# Changing a nanobody against a DUF3786 domain-containing protein

The target is a DUF3786 domain-containing protein from Candidatus Faecousia sp.

Target sequence: MRPSNYDLQAQAAGHSFAAQDLDAIAARFALRRDETYLYLELLHEPLRLSRADGAAERLHGGVWMPAPFGAAMTAYDLLSNPNGFPVLAGQWCSHDSFNAVQAGTLQGQLKASVTPPAAQHFSGRIDRLRQAVARLGGTPTDGPGDFSAVLPVLPFFPVLLRFWEADDEFPAQLQFLWDRNSMRYLTYETSFYTHRAILDRLLEADM

Starting nanobody, numbered sequentially rather than by an antibody scheme: EVQLVESGGGLVQAGGSLRLSCVASGIDLSLYPMAWYRQPPGNERDWVATIYGDHTKYADSVKGRFTVSRDNAKNTLYLQMNSLEPEDTATYYCWDNTRAIWGQGTLVTVSS

A model of the two together, with the target as the first chain:
Amino acid sequence: MRPSNYDLQAQAAGHSFAAQDLDAIAARFALRRDETYLYLELLHEPLRLSRADGAAERLHGGVWMPAPFGAAMTAYDLLSNPNGFPVLAGQWCSHDSFNAVQAGTLQGQLKASVTPPAAQHFSGRIDRLRQAVARLGGTPTDGPGDFSAVLPVLPFFPVLLRFWEADDEFPAQLQFLWDRNSMRYLTYETSFYTHRAILDRLLEADM
Amino acid sequence: EVQLVESGGGLVQAGGSLRLSCVASGIDLSLYPMAWYRQPPGNERDWVATIYGDHTKYADSVKGRFTVSRDNAKNTLYLQMNSLEPEDTATYYCWDNTRAIWGQGTLVTVSS
Repeated sequence: MRPSNYDLQAQAAGHSFAAQDLDAIAARFALRRDETYLYLELLHEPLRLSRADGAAERLHGGVWMPAPFGAAMTAYDLLSNPNGFPVLAGQWCSHDSFNAVQAGTLQGQLKASVTPPAAQHFSGRIDRLRQAVARLGGTPTDGPGDFSAVLPVLPFFPVLLRFWEADDEFPAQLQFLWDRNSMRYLTYETSFYTHRAILDRLLEADM
Repeated sequence: EVQLVESGGGLVQAGGSLRLSCVASGIDLSLYPMAWYRQPPGNERDWVATIYGDHTKYADSVKGRFTVSRDNAKNTLYLQMNSLEPEDTATYYCWDNTRAIWGQGTLVTVSS
């Protein structure tokens, strides 16, 4: 089988990750480890990274299987920070507020490919979204919109989800907000992969 | 349900000390990153200190004066504040990093 472009990108990123001092990484982020893997949690689900080649696996339904691209890339970026766990501002910003450092059609295409279909999926089904969020370890919070919740992408790295039901003028909308300091710890490009990982997990949890 | 309850604030003279406490319920606080923030009157909340595992980090303005710690048996986070200055006057908040949950805050007033 020929691997996808995302499979090749994740493989290359995994090799680069595995070439780092993985014991130092585990110490900096307080990760469990054994002779073969580093262990962490992503959206309330166990994830492990191979010490040999960085390959990421998720524990889903009691079985270790390959992790999705967005989950792998998110883990590699955040764990490659040499200063250890992030220092968060404690202030939420719209994802678009980071747009000044990146421009062009690619950013719009990444955003457009995942957010509108997920919002449409949950339109008129807000209770299903609440349940899916709970399965991902999400914590409901006060705020604008019909539903808001904080998602534990990693235990030290939360992302806020907001959802608006459709009305007479506008379709249902789903928005991510990020801590003001987030882009010190992962690239803006990877943050779109993180959005895809979250949305795929929400749709999966709703099955 | 996760709840964070701060205490130990009060009025103190410049140069004095206070220890703030944050009692957690609904989580084992030893397993998650926890932080202190402060909000001076009329200003935004500012980060003060974070603890996760054996690691601590401090804002430059408090390094060497403040110490964050925890007592796992009591499920309690502490902030020891020494050599207090009037600029340290603020409402201090305990924060669960994973869930972005705030405590109610405890007021510290440092008089000159």

All structures and effects here are computational predictions, unconfirmed by experiment.

## 1. p.Arg99Tyr

Binder Arg99, in CDR3, rests against target Thr139. Changing it to tyrosine is predicted to impair binding severely. Tyr99 still meets Thr139, so the contacts don't explain the drop.

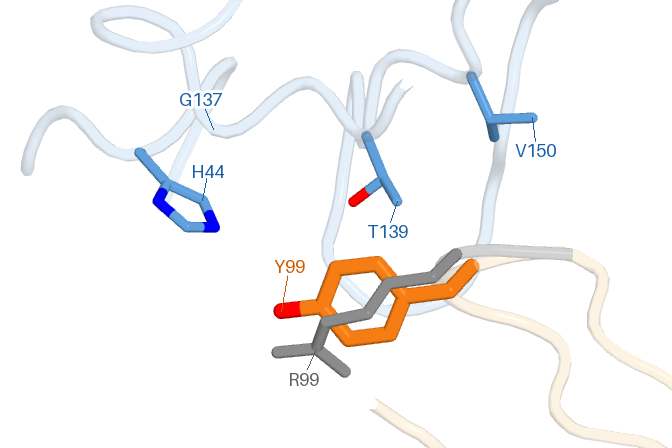
p.Arg99Tyr, with the old side chain gray, the new one orange, and target residues, including Thr139 and Val150, blue. Here and below, any dashes link polar atoms that lie close in one sampled model; only those that persist from model to model count as bonds in the text.

## 2. p.Arg99Gly

This candidate removes the same CDR3 side chain from beside target Thr139. The model expects binding to fall sharply. No reliable pose emerges, but position 99 may need a side chain to cover that patch or restrain the loop.

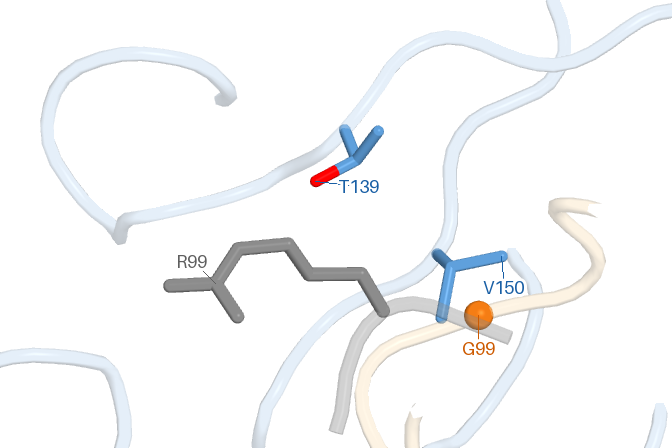
p.Arg99Gly overlaid on the earlier pose, near target Thr139 and Val150.

## 3. p.Lys57Ile/p.Trp95Leu/p.Thr98Val

Binder Lys57, in CDR2, hydrogen-bonds to the backbone of target Asn83 and Phe85 and touches Phe85 and Val87. In CDR3, Trp95 covers target Leu88 and Gly90, while Thr98 leans on target Pro155 and bonds to its backbone.

In our computational screen, the combination is predicted to weaken binding greatly. Its pose is uncertain. Losing hydrogen bonds may contribute, but no single change can be blamed.

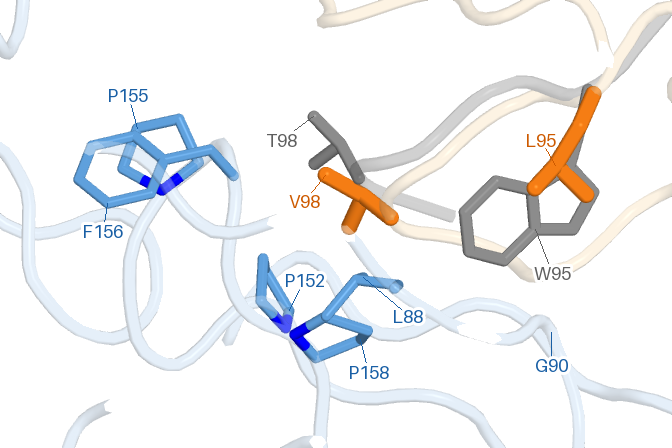
p.Thr98Val and p.Trp95Leu near target Leu88, Gly90 and Pro155.

## 4. p.Thr50Val/p.Tyr52Leu/p.Asn97Asp

CDR2 residues Thr50 and Tyr52 touch target Phe85, with Tyr52 also reaching Ala30. CDR3 Asn97 hydrogen-bonds to the backbone of target Phe156.

The model suggests that these changes leave affinity much lower than before, and it cannot place the binder confidently. One possible cause is that aspartate adds charge beside a hydrophobic patch and cannot donate a hydrogen bond as asparagine does.

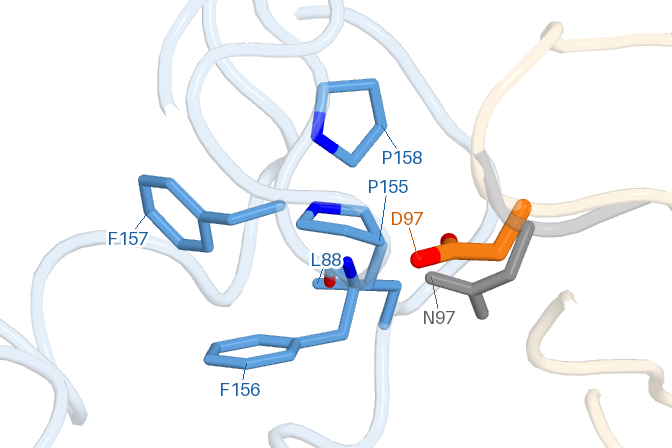
p.Asn97Asp overlaid on the earlier pose, near target Leu88 and Phe156.

## 5. p.Pro33Asn/p.Lys57Ser/p.Thr98Ile

Here all three loops change. CDR1 Pro33 sits against target Pro155 and Phe156, binder Lys57 bonds to the target backbone at Asn83 and Phe85, and binder Thr98 does so at Pro155.

Predicted binding is greatly diminished, so the starting design remains the running best. Without a dependable pose, lost proline packing and lost hydrogen bonds are only plausible explanations.

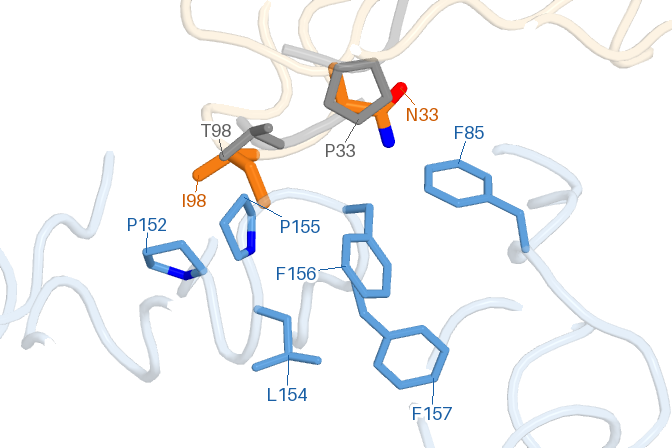
p.Thr98Ile and p.Pro33Asn near target Phe85, Pro155 and Phe156.

## 6. p.Lys57Met/p.Trp95Leu/p.Thr98Phe

Binder Lys57 lies along target Asn83, Phe85 and Val87, binder Trp95 over target Leu88 and Gly90, and binder Thr98 on target Pro155. This combination is predicted to improve binding, and it becomes the running best.

Met57 keeps the Phe85 contact, Leu95 keeps Gly90, and Phe98 reaches target Val150, Leu151, Pro152 and Pro158. Binder Tyr52 gains target Pro155 and Phe156, while losses include the salt bridge from framework Glu44 to target Arg180. Added hydrophobic burial may outweigh the lost polar contacts, though this candidate isolates none of its changes.

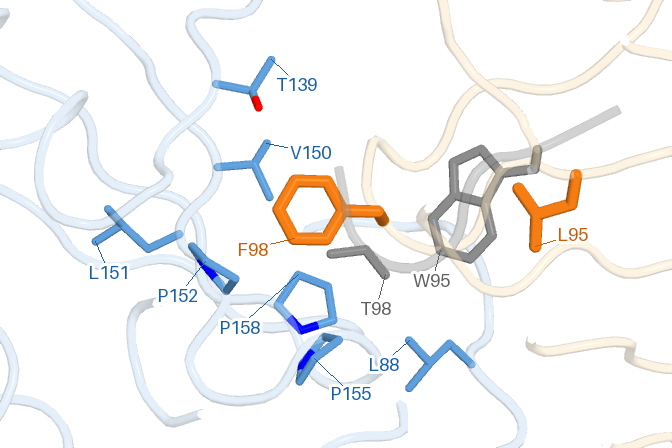
p.Thr98Phe and p.Trp95Leu near target Leu88, Val150, Pro152 and Pro158.

## 7. p.Asn97Gln

In the running best, CDR3 Asn97 touches target Leu88. For the change to glutamine, the model expects binding to rise, and it is carried forward.

Gln97 retains Leu88 and adds a hydrogen bond to the backbone of target Pro86. The extra methylene likely brings the amide within reach.

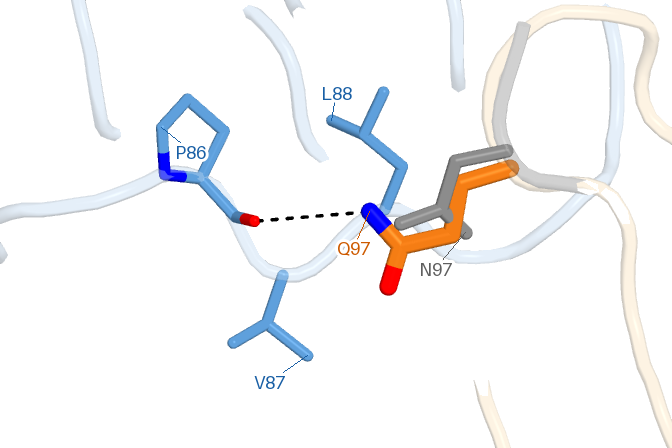
p.Asn97Gln beside target Pro86, Val87 and Leu88.

## 8. p.Met57Arg

CDR2 Met57 rests on target Phe85. In our screen, arginine is predicted to leave binding about unchanged, so methionine stays.

Arg57 bonds to the backbone of target Asn83 and Phe85 and touches Phe85 and Val87. Those bonds may only repay the cost of desolvating and ordering a charged side chain.

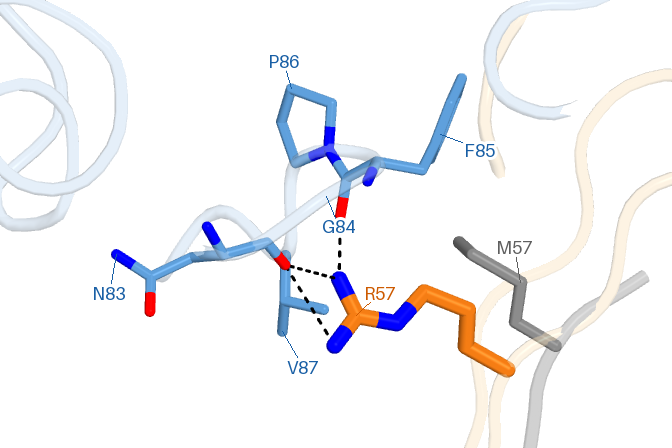
p.Met57Arg beside target Asn83, Phe85 and Val87.

## 9. p.Tyr32Arg/p.Thr50Arg/p.Leu95Tyr

CDR1 Tyr32 grazes target Pro155, CDR2 Thr50 grazes target Phe85, and CDR3 Leu95 sits on target Gly90. The model suggests that these changes leave affinity far below the running best.

Arg32 finds no consistent partner, and Tyr95 only brushes target Leu88 and Gly90. Arg50 meets Phe85, but binder His55 and Met57 lose it, so the arginine may displace useful packing. The other changes could also contribute.

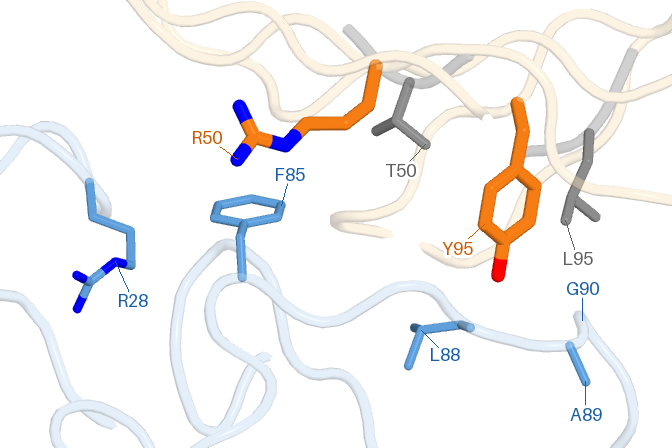
p.Leu95Tyr and p.Thr50Arg near target Phe85, Leu88 and Gly90.

## 10. p.Met57Lys/p.Leu95Trp

Here two reversions are examined, at binder Met57, which touches target Phe85, and binder Leu95, which touches target Gly90. Predicted binding is essentially unaffected, and the running best stands.

Lys57 bonds to the Phe85 backbone, Trp95 covers target Leu88 and Gly90, and the framework salt bridge returns, while some packing elsewhere disappears. Since either pair serves, Phe98 likely drives the gain in candidate 6.

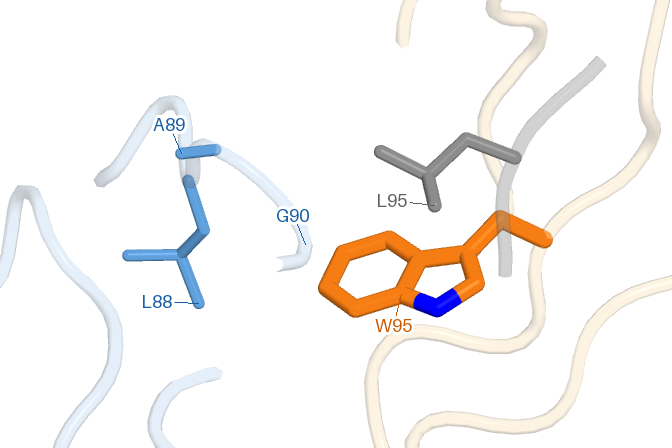
p.Leu95Trp beside target Leu88, Ala89 and Gly90.

## 11. p.Gln97Glu/p.Phe98Met

In CDR3, Gln97 bonds to target Pro86 and touches Leu88, while Phe98 covers target Val150, Pro152, Pro155 and Pro158. Changing both is expected to impair binding severely.

Glu97 keeps Leu88 but loses the hydrogen bond. Met98 gives up Val150 and adds target Phe156 and Phe157. A carboxylate cannot donate to a backbone carbonyl, which makes glutamate a reasonable suspect, although its effect is not isolated.

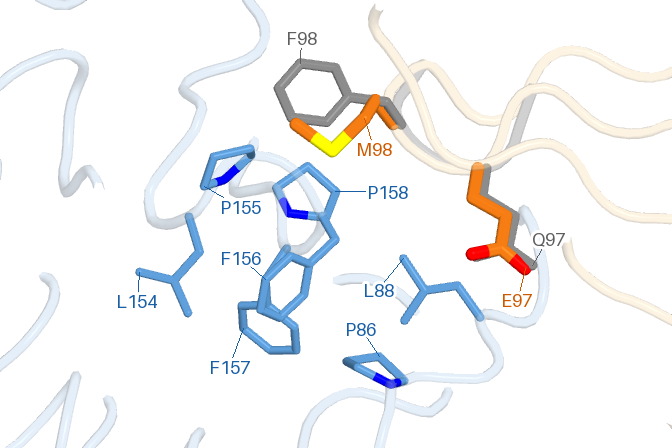
p.Phe98Met and p.Gln97Glu near target Pro86, Leu88, Phe156 and Pro158.

## 12. p.Tyr52Leu/p.Phe98Leu/p.Ala100Leu

CDR2 Tyr52 contacts target Phe85 and Phe156. In CDR3, Phe98 covers target Val150 and nearby prolines, and Ala100 tucks against target Gly90 and Trp92. For three leucines, the model expects binding to fall steeply.

Leu52 keeps both partners, Leu98 retains only target Pro152 and Pro158, and Leu100 adds target Pro158 and Asp179. Meanwhile, binder His55 loses Phe85 and binder Leu95 loses Gly90. Crowding at position 100, the removal of aromatic rings, or both may be responsible.

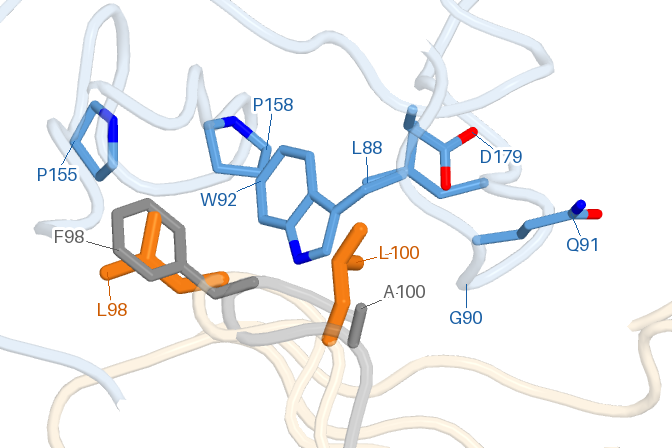
p.Phe98Leu and p.Ala100Leu near target Gly90, Trp92, Pro158 and Asp179.

## 13. p.Arg99Gly

CDR3 Arg99 now only skims target Trp92 and Thr139. In our screen, glycine in this background is predicted to weaken binding greatly.

Gly99 hardly reaches Trp92, and binder His55 loses target Phe85. Such a large penalty for removing light contacts suggests that glycine loosens the loop.

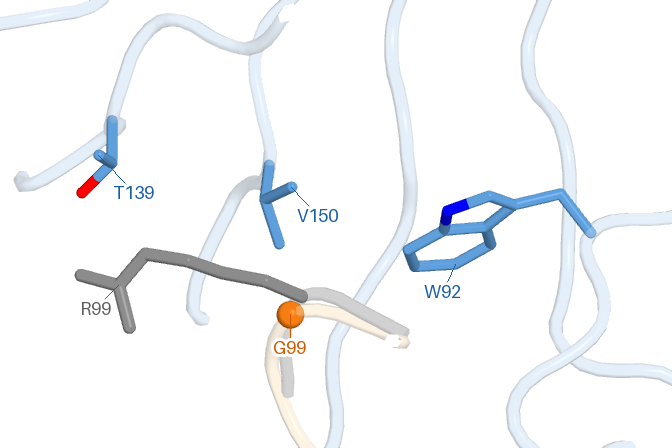
p.Arg99Gly near target Trp92, Thr139 and Val150.

## 14. p.Phe98Val/p.Arg99Leu

CDR3 Phe98 spans target Val150, Pro152, Pro155 and Pro158, while its neighbour Arg99 brushes target Trp92 and Thr139. The model suggests that this pair leaves affinity higher than before, and both changes join the running best.

Val98 settles against target Phe156 and Pro158, and Leu99 against Thr139 and Val150. The two aliphatic side chains appear to share the hydrophobic surface well. The credit belongs to the pair, especially as Val98 also appears in the unfavorable candidate 3.

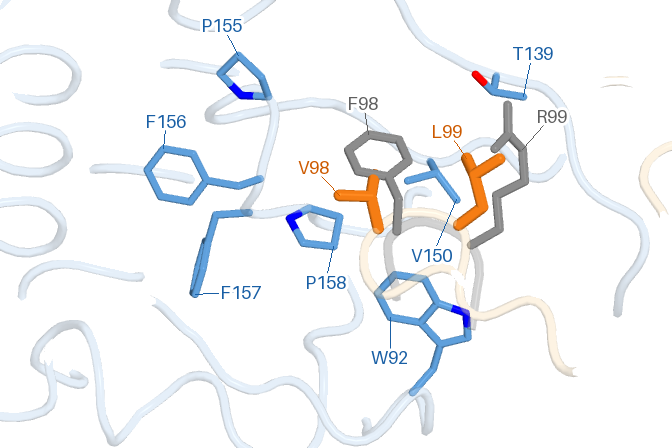
p.Phe98Val and p.Arg99Leu near target Thr139, Val150, Phe156 and Pro158.

## 15. p.Pro33Leu

Here leucine replaces CDR1 Pro33, which lies against target Phe85 and Phe156. Predicted binding is greatly diminished, so proline stays.

Leu33 touches both rings, but binder His55 loses Phe85, binder Val98 loses Phe156, and binder Gln97 loses its bond to target Pro86. The bulkier, less rigid residue probably shifts the surrounding interface.

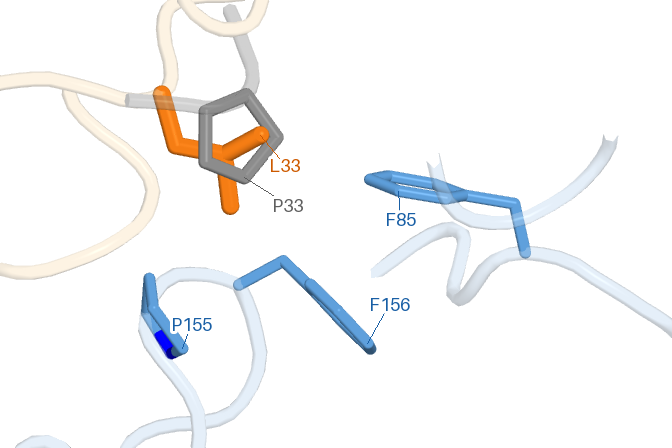
p.Pro33Leu beside target Phe85, Pro155 and Phe156.

## What the target wants

The best design overall is candidate 14, predicted to bind far better than the start, with a confidently modelled interface. It carries p.Lys57Met/p.Trp95Leu/p.Asn97Gln/p.Thr98Val/p.Arg99Leu.

Final sequence: EVQLVESGGGLVQAGGSLRLSCVASGIDLSLYPMAWYRQPPGNERDWVATIYGDHTMYADSVKGRFTVSRDNAKNTLYLQMNSLEPEDTATYYCLDQVLAIWGQGTLVTVSS

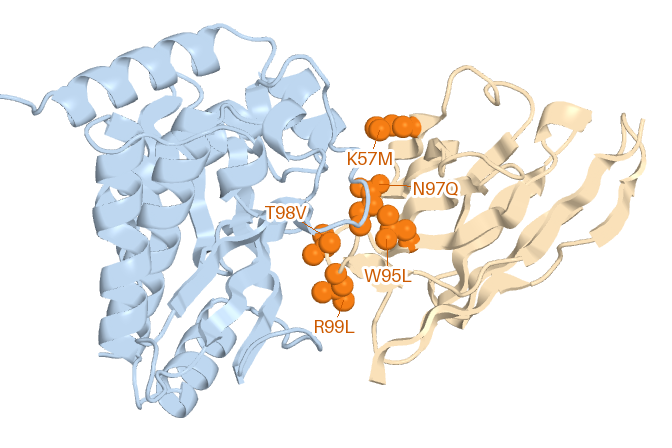
The final complex, with the target pale blue, the binder pale orange and the changed side chains as orange spheres.

The predictions favor close hydrophobic packing supported by hydrogen bonds to the target backbone. In CDR3, that means a long neutral amide at 97 to reach target Pro86, and a nonpolar pair such as Val98 and Leu99 over target Thr139, Val150, Phe156 and Pro158.

They also favor keeping binder Pro33, Tyr52 and His55 around target Phe85, and the small binder Ala100 against target Gly90 and Trp92, although only Pro33 among these is tested alone. Framework Tyr37, Trp47 and Trp102, never varied, engage target Leu88, Val87 and Gly90 respectively. There is more freedom at binder position 57, where methionine, arginine or lysine can serve, and at 95, which accepts leucine or, alongside Lys57, tryptophan.

The predictions disfavor glycine or tyrosine at binder position 99 and leucine at 33. Acidic residues at 97, arginine at 50 and extra bulk at 100 also look risky, though that evidence comes only from combined changes.